The target is a DUF7674 family protein from Bradyrhizobium.

Target sequence: MPTDRKYLDRIADLAPQLRESLATLKAEWSPEVVPITVAGGGLAQALIEHFEQLPKDTVRSVFELCEQVLDNGSAEEQAALSTGFLETLQHADGERLFDFKALISYLGPKSKEHCLAMDEFWKVTTRGLWGGSACGPARTSDDVLFERHSEA

Starting minibinder sequence: SKLERLIDDNLAEVIRDFGGIPILRDPEQRERAKAYVRAELYEMVREGRLSEAFIKYAALRLIYELAA

Backbone model:
Amino acid sequence: MPTDRKYLDRIADLAPQLRESLATLKAEWSPEVVPITVAGGGLAQALIEHFEQLPKDTVRSVFELCEQVLDNGSAEEQAALSTGFLETLQHADGERLFDFKALISYLGPKSKEHCLAMDEFWKVTTRGLWGGSACGPARTSDDVLFERHSEA
Amino acid sequence: SKLERLIDDNLAEVIRDFGGIPILRDPEQRERAKAYVRAELYEMVREGRLSEAFIKYAALRLIYELAA
Repeated sequence: MPTDRKYLDRIADLAPQLRESLATLKAEWSPEVVPITVAGGGLAQALIEHFEQLPKDTVRSVFELCEQVLDNGSAEEQAALSTGFLETLQHADGERLFDFKALISYLGPKSKEHCLAMDEFWKVTTRGLWGGSACGPARTSDDVLFERHSEA
Repeated sequence: SKLERLIDDNLAEVIRDFGGIPILRDPEQRERAKAYVRAELYEMVREGRLSEAFIKYAALRLIYELAA
């Protein structure tokens, strides 16, 4: 049984903007417990929204804690940071709502490994992740499977 | 529940946007696919195996797998 989400709270406590965003999300879900990947995604959305206002040392600390969780955290904590937090940042890049290149210098090695695996799994290419000389992950005709079909 | 609502809202968007897929055109097949996909997505999010951001991607993959 999951007993705590201390790493999410520690990340949120690094800035009032992050803390308020997580508290608002929890209140919106009350009395239900917010799913761990939704909570991690909420922190990612808050980071994006406030990115220009947050001190660089604060952003660095967020990604340092993320790396610590991916290295030594529980399965629930790892899911919160990999599938919840990191994956949501990559989705925002894919939607062109945020440029992931701004985050590359903050990624620890475990974080980068998870981000690369996510691009491979979903067949997407996150900006800045694959280096300047690389083309990104292999692309297939399956990319068209995610196109909309708006027929009645 | 709020998790059920989250899943249902995202699945409804997929059905609306990808309703041209053959399995979704037939009302009986569509309802069976929806029920299966709904249950799978709910468990995946509840268990921390799927992010909110990728619910629609996962829904579409599951639909195409059923159609195969």

Every verdict on binding is a prediction from scoring a modelled interface; neither structures nor outcomes are measured.

## Variant 1: R61P

R61P, in binder helix 3, ranks level with the starting design, which remains the parent (the best design so far). The arginine hydrogen-bonds to the backbone of target F121 and lies against F121, W122 and F146. Proline keeps no lasting contact, so these interactions appear dispensable.

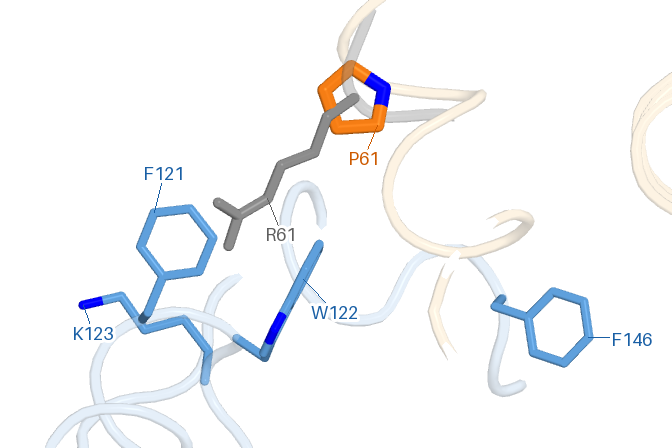
R61P with target F121, W122, K123 and F146, showing the old side chain in gray, the new one in orange and target residues in blue. Each close-up shows one of several predicted models, with close polar atoms joined by dashes; the text goes by what most predictions agree on, which may be fewer bonds.

## Variant 2: S1Y

S1Y, at the binder's N-terminus, severely underperforms the parent in silico and is dropped. The serine only grazes target E32, yet with tyrosine the binder cannot be placed reliably. A bulky ring may be hard to accommodate here, though so faint a contact does not establish the cause.

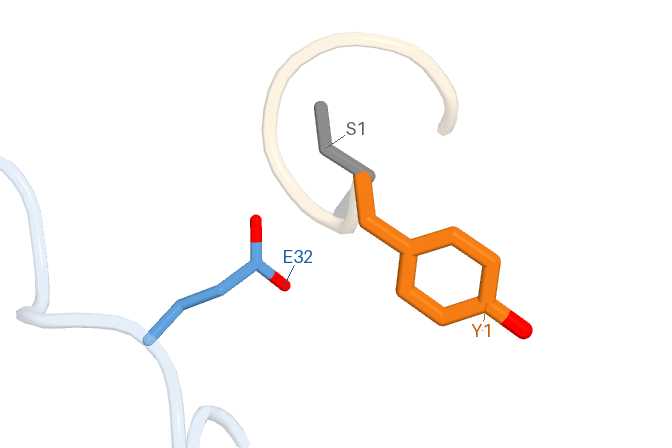
S1Y with target E32.

## Variant 3: F54V

F54V, in the loop before binder helix 3, is far inferior by the score and is discarded. The phenylalanine nestles among target E87, H91, M118 and W122, whereas the valine variant has no dependable binding mode. A short, branched side chain probably cannot fill this partly aromatic site as a phenyl ring does.

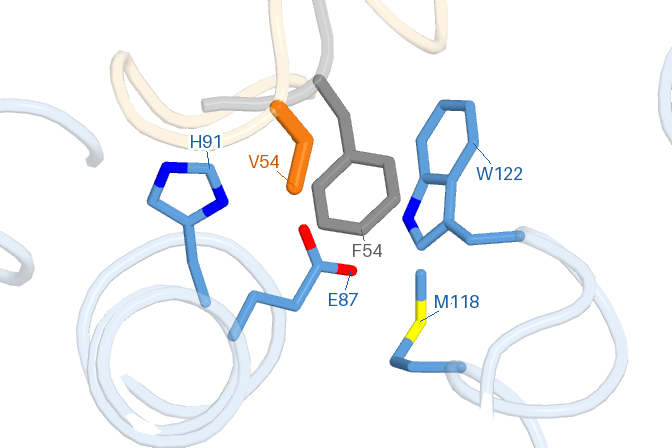
F54V with target E87, H91, M118 and W122.

## Variant 4: D17Y

With D17Y in helix 1, the design is expected to be a much weaker binder, and the parent stays. The aspartate only skims target H149 and S150, while tyrosine rests against H149 and makes a backbone hydrogen bond to it. Binder F18 also gains contact with target L145, but binder K2 loses its hydrogen bond to the backbone of target E28. Added contacts near the target's C-terminus evidently do not ensure a better prediction.

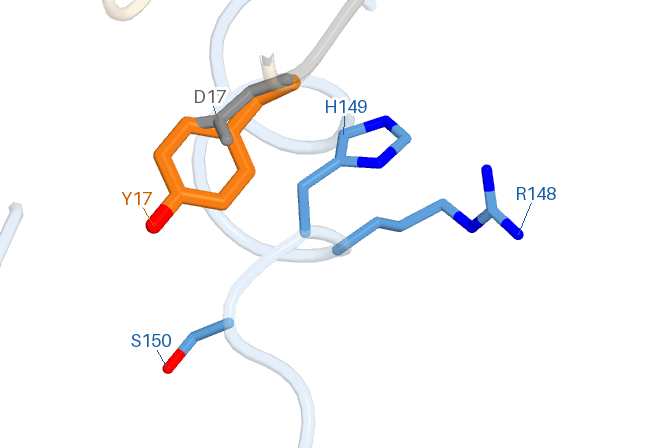
D17Y with target R148, H149 and S150.

## Variant 5: E52A

E52A, in the loop between binder helices 2 and 3, outperforms the parent in silico and becomes the new parent. Both glutamate and alanine make only glancing contact with target V38, but elsewhere binder L3 now reaches target P35. Removing a charge beside a hydrophobic residue may let the binder settle more favorably.

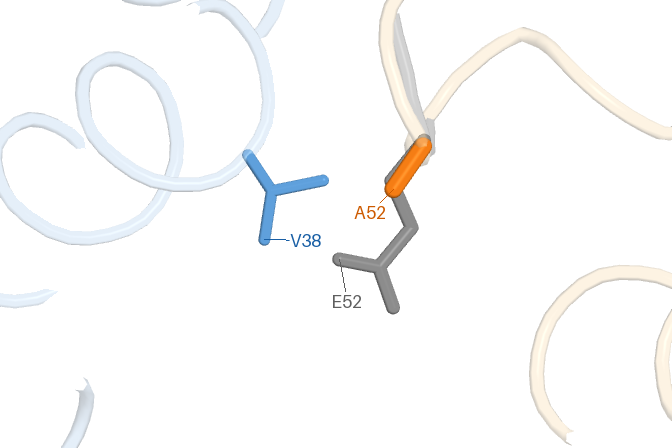
E52A with target V38.

## Variant 6: I21V

I21V, in the loop after binder helix 1, ranks about the same as the E52A parent and is not carried forward. Neither residue engages the target consistently, which may be why trimming one carbon makes little difference.

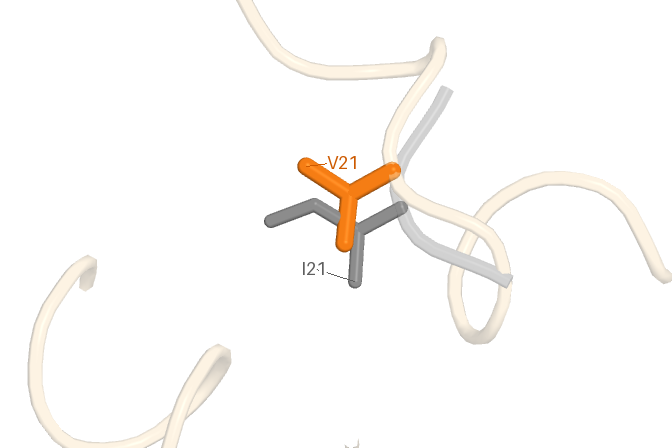
I21V, with no target residue near enough to draw.

## Variant 7: L6K

L6K, in binder helix 1, ranks far worse than the parent and is set aside. The leucine leans on target W29, and with lysine the modelled complex becomes uncertain. The likely cost is placing a charge where a nonpolar side chain covers the indole ring.

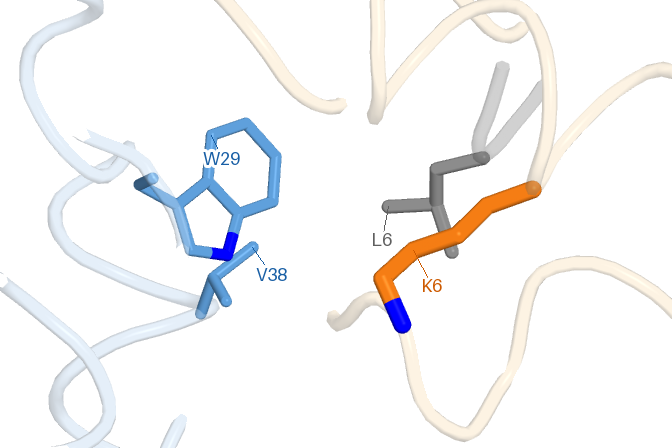
L6K with target W29 and V38.

## Variant 8: D17R

By the score, the helix 1 substitution D17R is greatly inferior, so the parent is unchanged. Neither this parent's aspartate nor the arginine holds a stable target contact, leaving the drop unexplained by contacts. Both tyrosine and arginine remove a negative charge and add bulk, so a small acidic residue may matter to the binder's own structure or electrostatics.

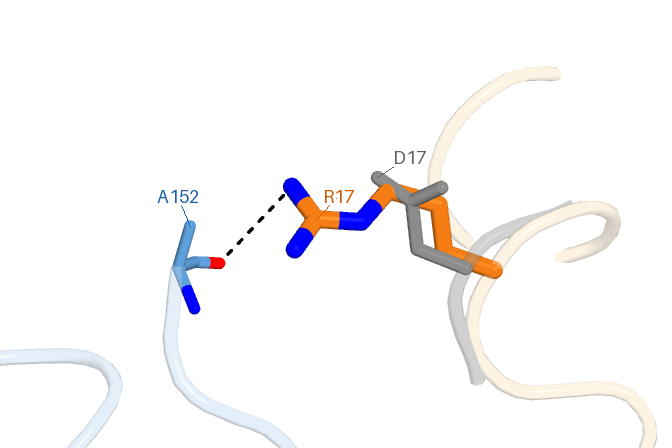
D17R with target A152.

## Variant 9: L3K

L3K, in helix 1, is expected to give a far weaker binder and is not kept. The parent's leucine sits against target W29 and P35, while the lysine variant finds no convincing position. Those two rings offer a largely nonpolar surface that plausibly suits leucine better than a flexible, charged side chain.

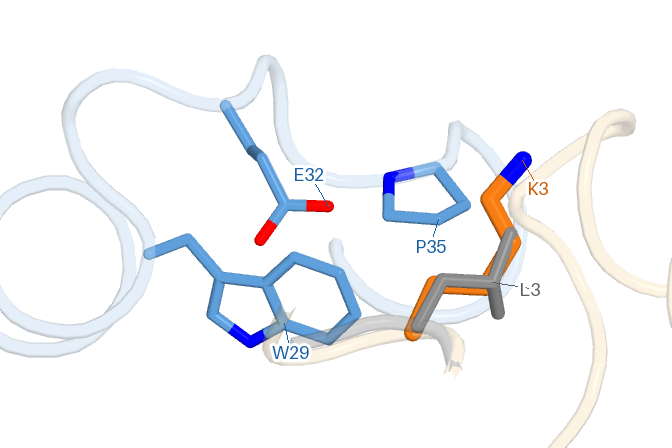
L3K laid onto the parent's pose, with target W29, E32 and P35.

## Variant 10: K2Y

K2Y, at the start of binder helix 1, underperforms in silico by a wide margin and is dropped. The lysine lies along target W29, hydrogen-bonds to the backbone of E28 and makes a backbone hydrogen bond to E32. With tyrosine, the binder's placement is unreliable. A slender, flexible side chain may fit this acidic edge where a rigid ring does not.

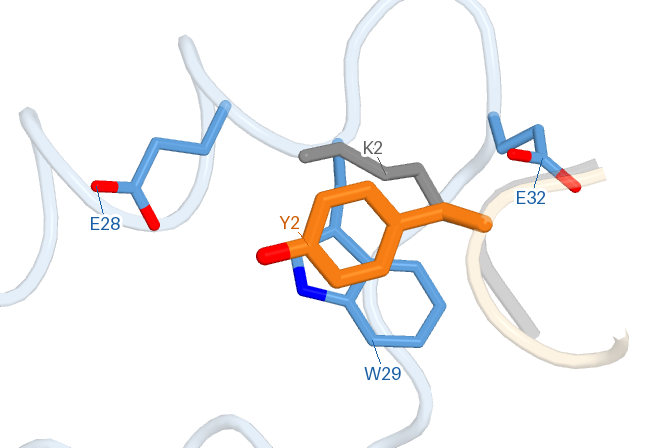
K2Y with target E28, W29 and E32.

## Variant 11: G48Y

G48Y, in the loop after binder helix 2, ranks much worse, and the parent stands. The glycine makes only fleeting contact with target I36, T37, A79 and T83, and no trustworthy complex emerges with tyrosine. The ring could crowd those residues, or the turn could need backbone angles that favor glycine.

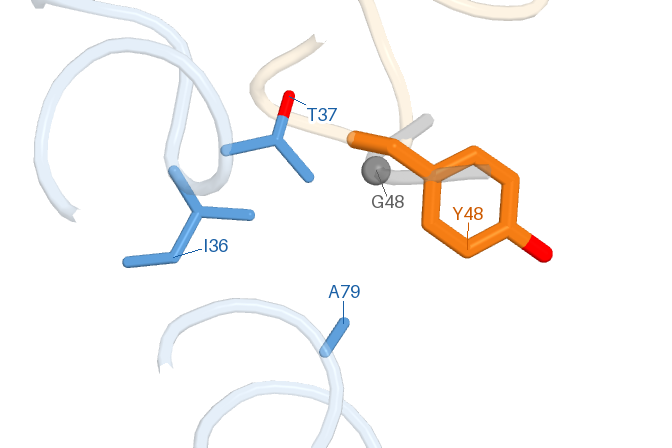
G48Y laid onto the parent's pose, with target I36, T37 and A79.

## Variant 12: F54V

F54V, now made on the E52A parent, is again far inferior by the score and is discarded. The loop phenylalanine still contacts target E87, H91, M118 and W122, and valine again leaves the binding mode unresolved. The apparent need for a large side chain here holds in both backgrounds.

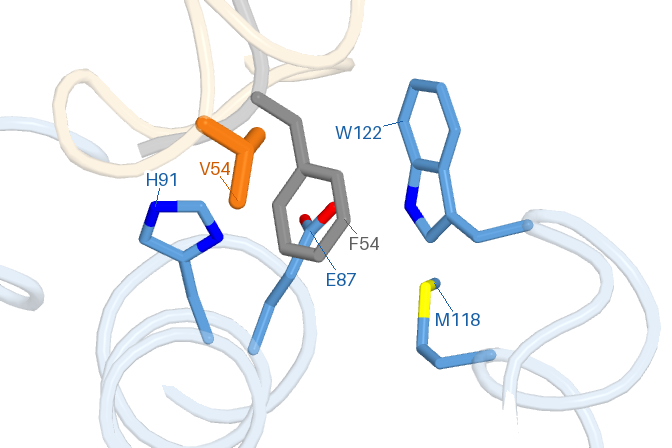
F54V with target E87, H91, M118 and W122.

## Variant 13: L50H

A much weaker binder is expected from the loop substitution L50H, which is not retained. The leucine makes a backbone hydrogen bond to target T37 and meets target W122; the histidine variant cannot be positioned with confidence. Since histidine could in principle make the same backbone bond, its polarity or flat shape is the likelier problem.

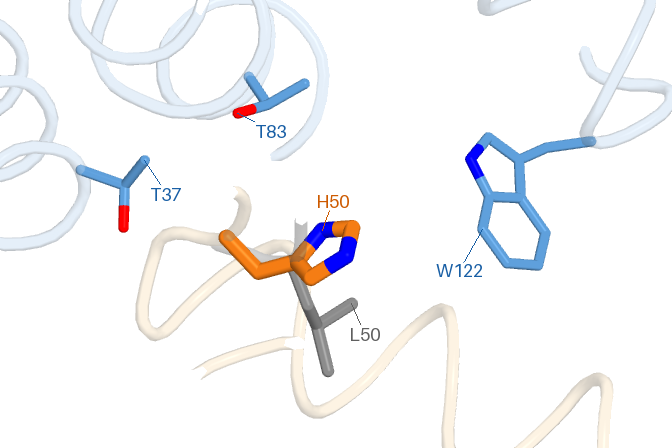
L50H with target T37, T83 and W122.

## Variant 14: A58E

A58E, in binder helix 3, is superior by the score, making E52A/A58E the parent. Alanine and glutamate alike only brush target W122. Elsewhere, binder K2 and R61 lose their hydrogen bonds to the backbones of target E28 and F121, respectively. The contacts do not explain the gain, though a longer-range electrostatic effect is possible.

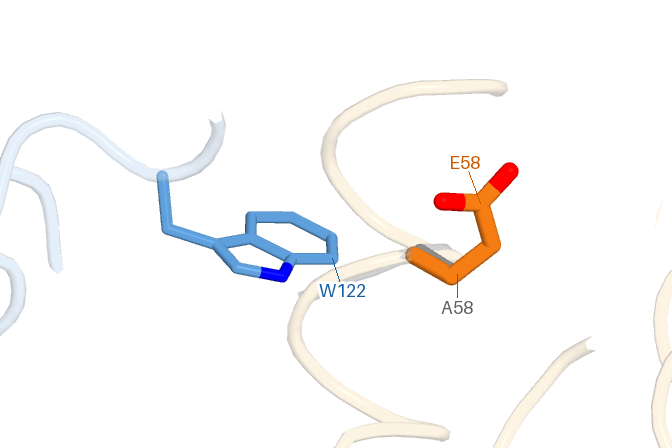
A58E with target W122.

## Variant 15: R46E

R46E, in binder helix 2, ranks worse than the new parent and is left behind. Neither side chain has a persistent target contact. Binder K2 gains contact with target E32, while binder L3 loses its backbone hydrogen bond to that residue. The charge reversal may shift helix 1 indirectly, but the link is uncertain.

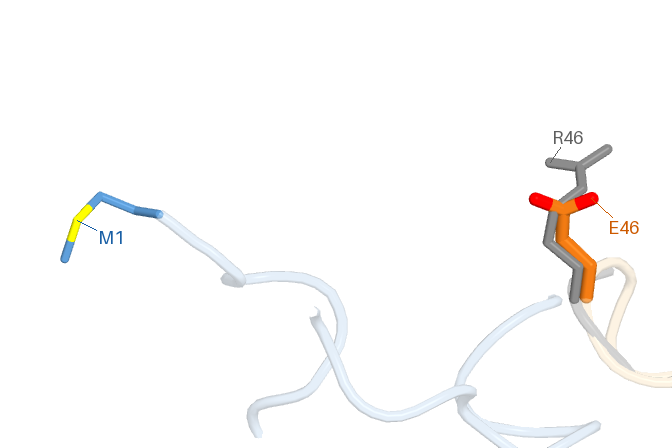
R46E with target M1.

## Variant 16: L3V

In silico, L3V in binder helix 1 heavily underperforms the parent and is not adopted. The leucine contacts target W29 and P35 and makes a backbone hydrogen bond to E32, whereas valine leaves the binder without a well-defined placement. Taken with L3K, this suggests that being nonpolar is not enough: leucine's reach, shape or greater helix propensity probably matters too.

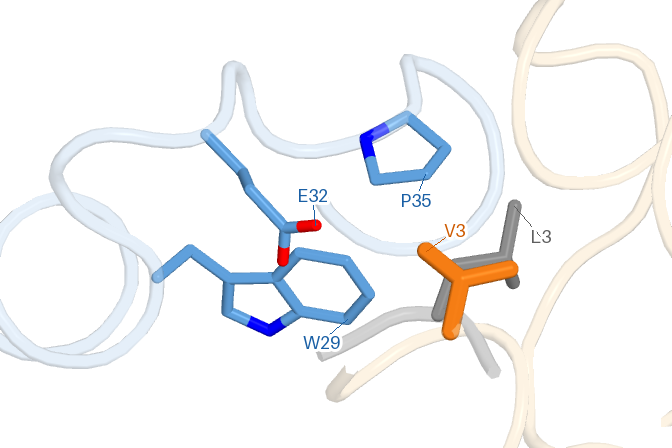
L3V with target W29, E32 and P35.

## What the predictions favor

The best design is E52A/A58E, which ranks far better than the start and has a confidently predicted interface.

Final sequence: SKLERLIDDNLAEVIRDFGGIPILRDPEQRERAKAYVRAELYEMVREGRLSAAFIKYEALRLIYELAA

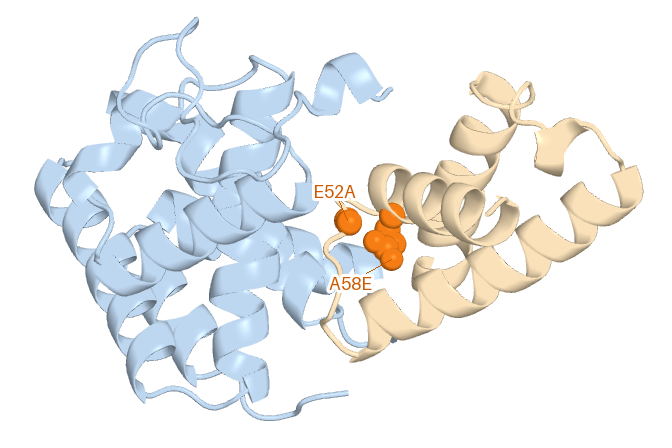
The whole final complex, with the target in pale blue, the binder in pale orange and the E52A/A58E side chains as orange spheres.

The predictions favor a binder that covers two patches, each built around a target tryptophan. At target W29 and neighboring P35, they favor leucine at binder positions 3 and 6, with lysine over tyrosine at position 2. Binder K2 and L3 add backbone hydrogen bonds to target E32, and binder V45, which is not varied, also meets target P35.

At the patch formed by target E87, H91, M118 and W122, they favor the large aromatic side chain of binder F54. The loop leading to it does better with glycine at 48 and leucine at 50, the latter making a backbone hydrogen bond to target T37. Binder S51 contacts target T83, binder A53 contacts target H91, and binder Y57 spans target H91 and W122, though no variant tests these three.

At the margins, alanine is preferred to glutamate at binder position 52, and the reverse holds at 58, while I21V and R61P are each neutral in the parent tested. The predictions argue against lysine at binder positions 3 or 6, valine at 3 or 54, tyrosine at 1, 2 or 48, and histidine at 50. They also favor keeping binder D17 and R46, even though neither holds a steady contact with the target.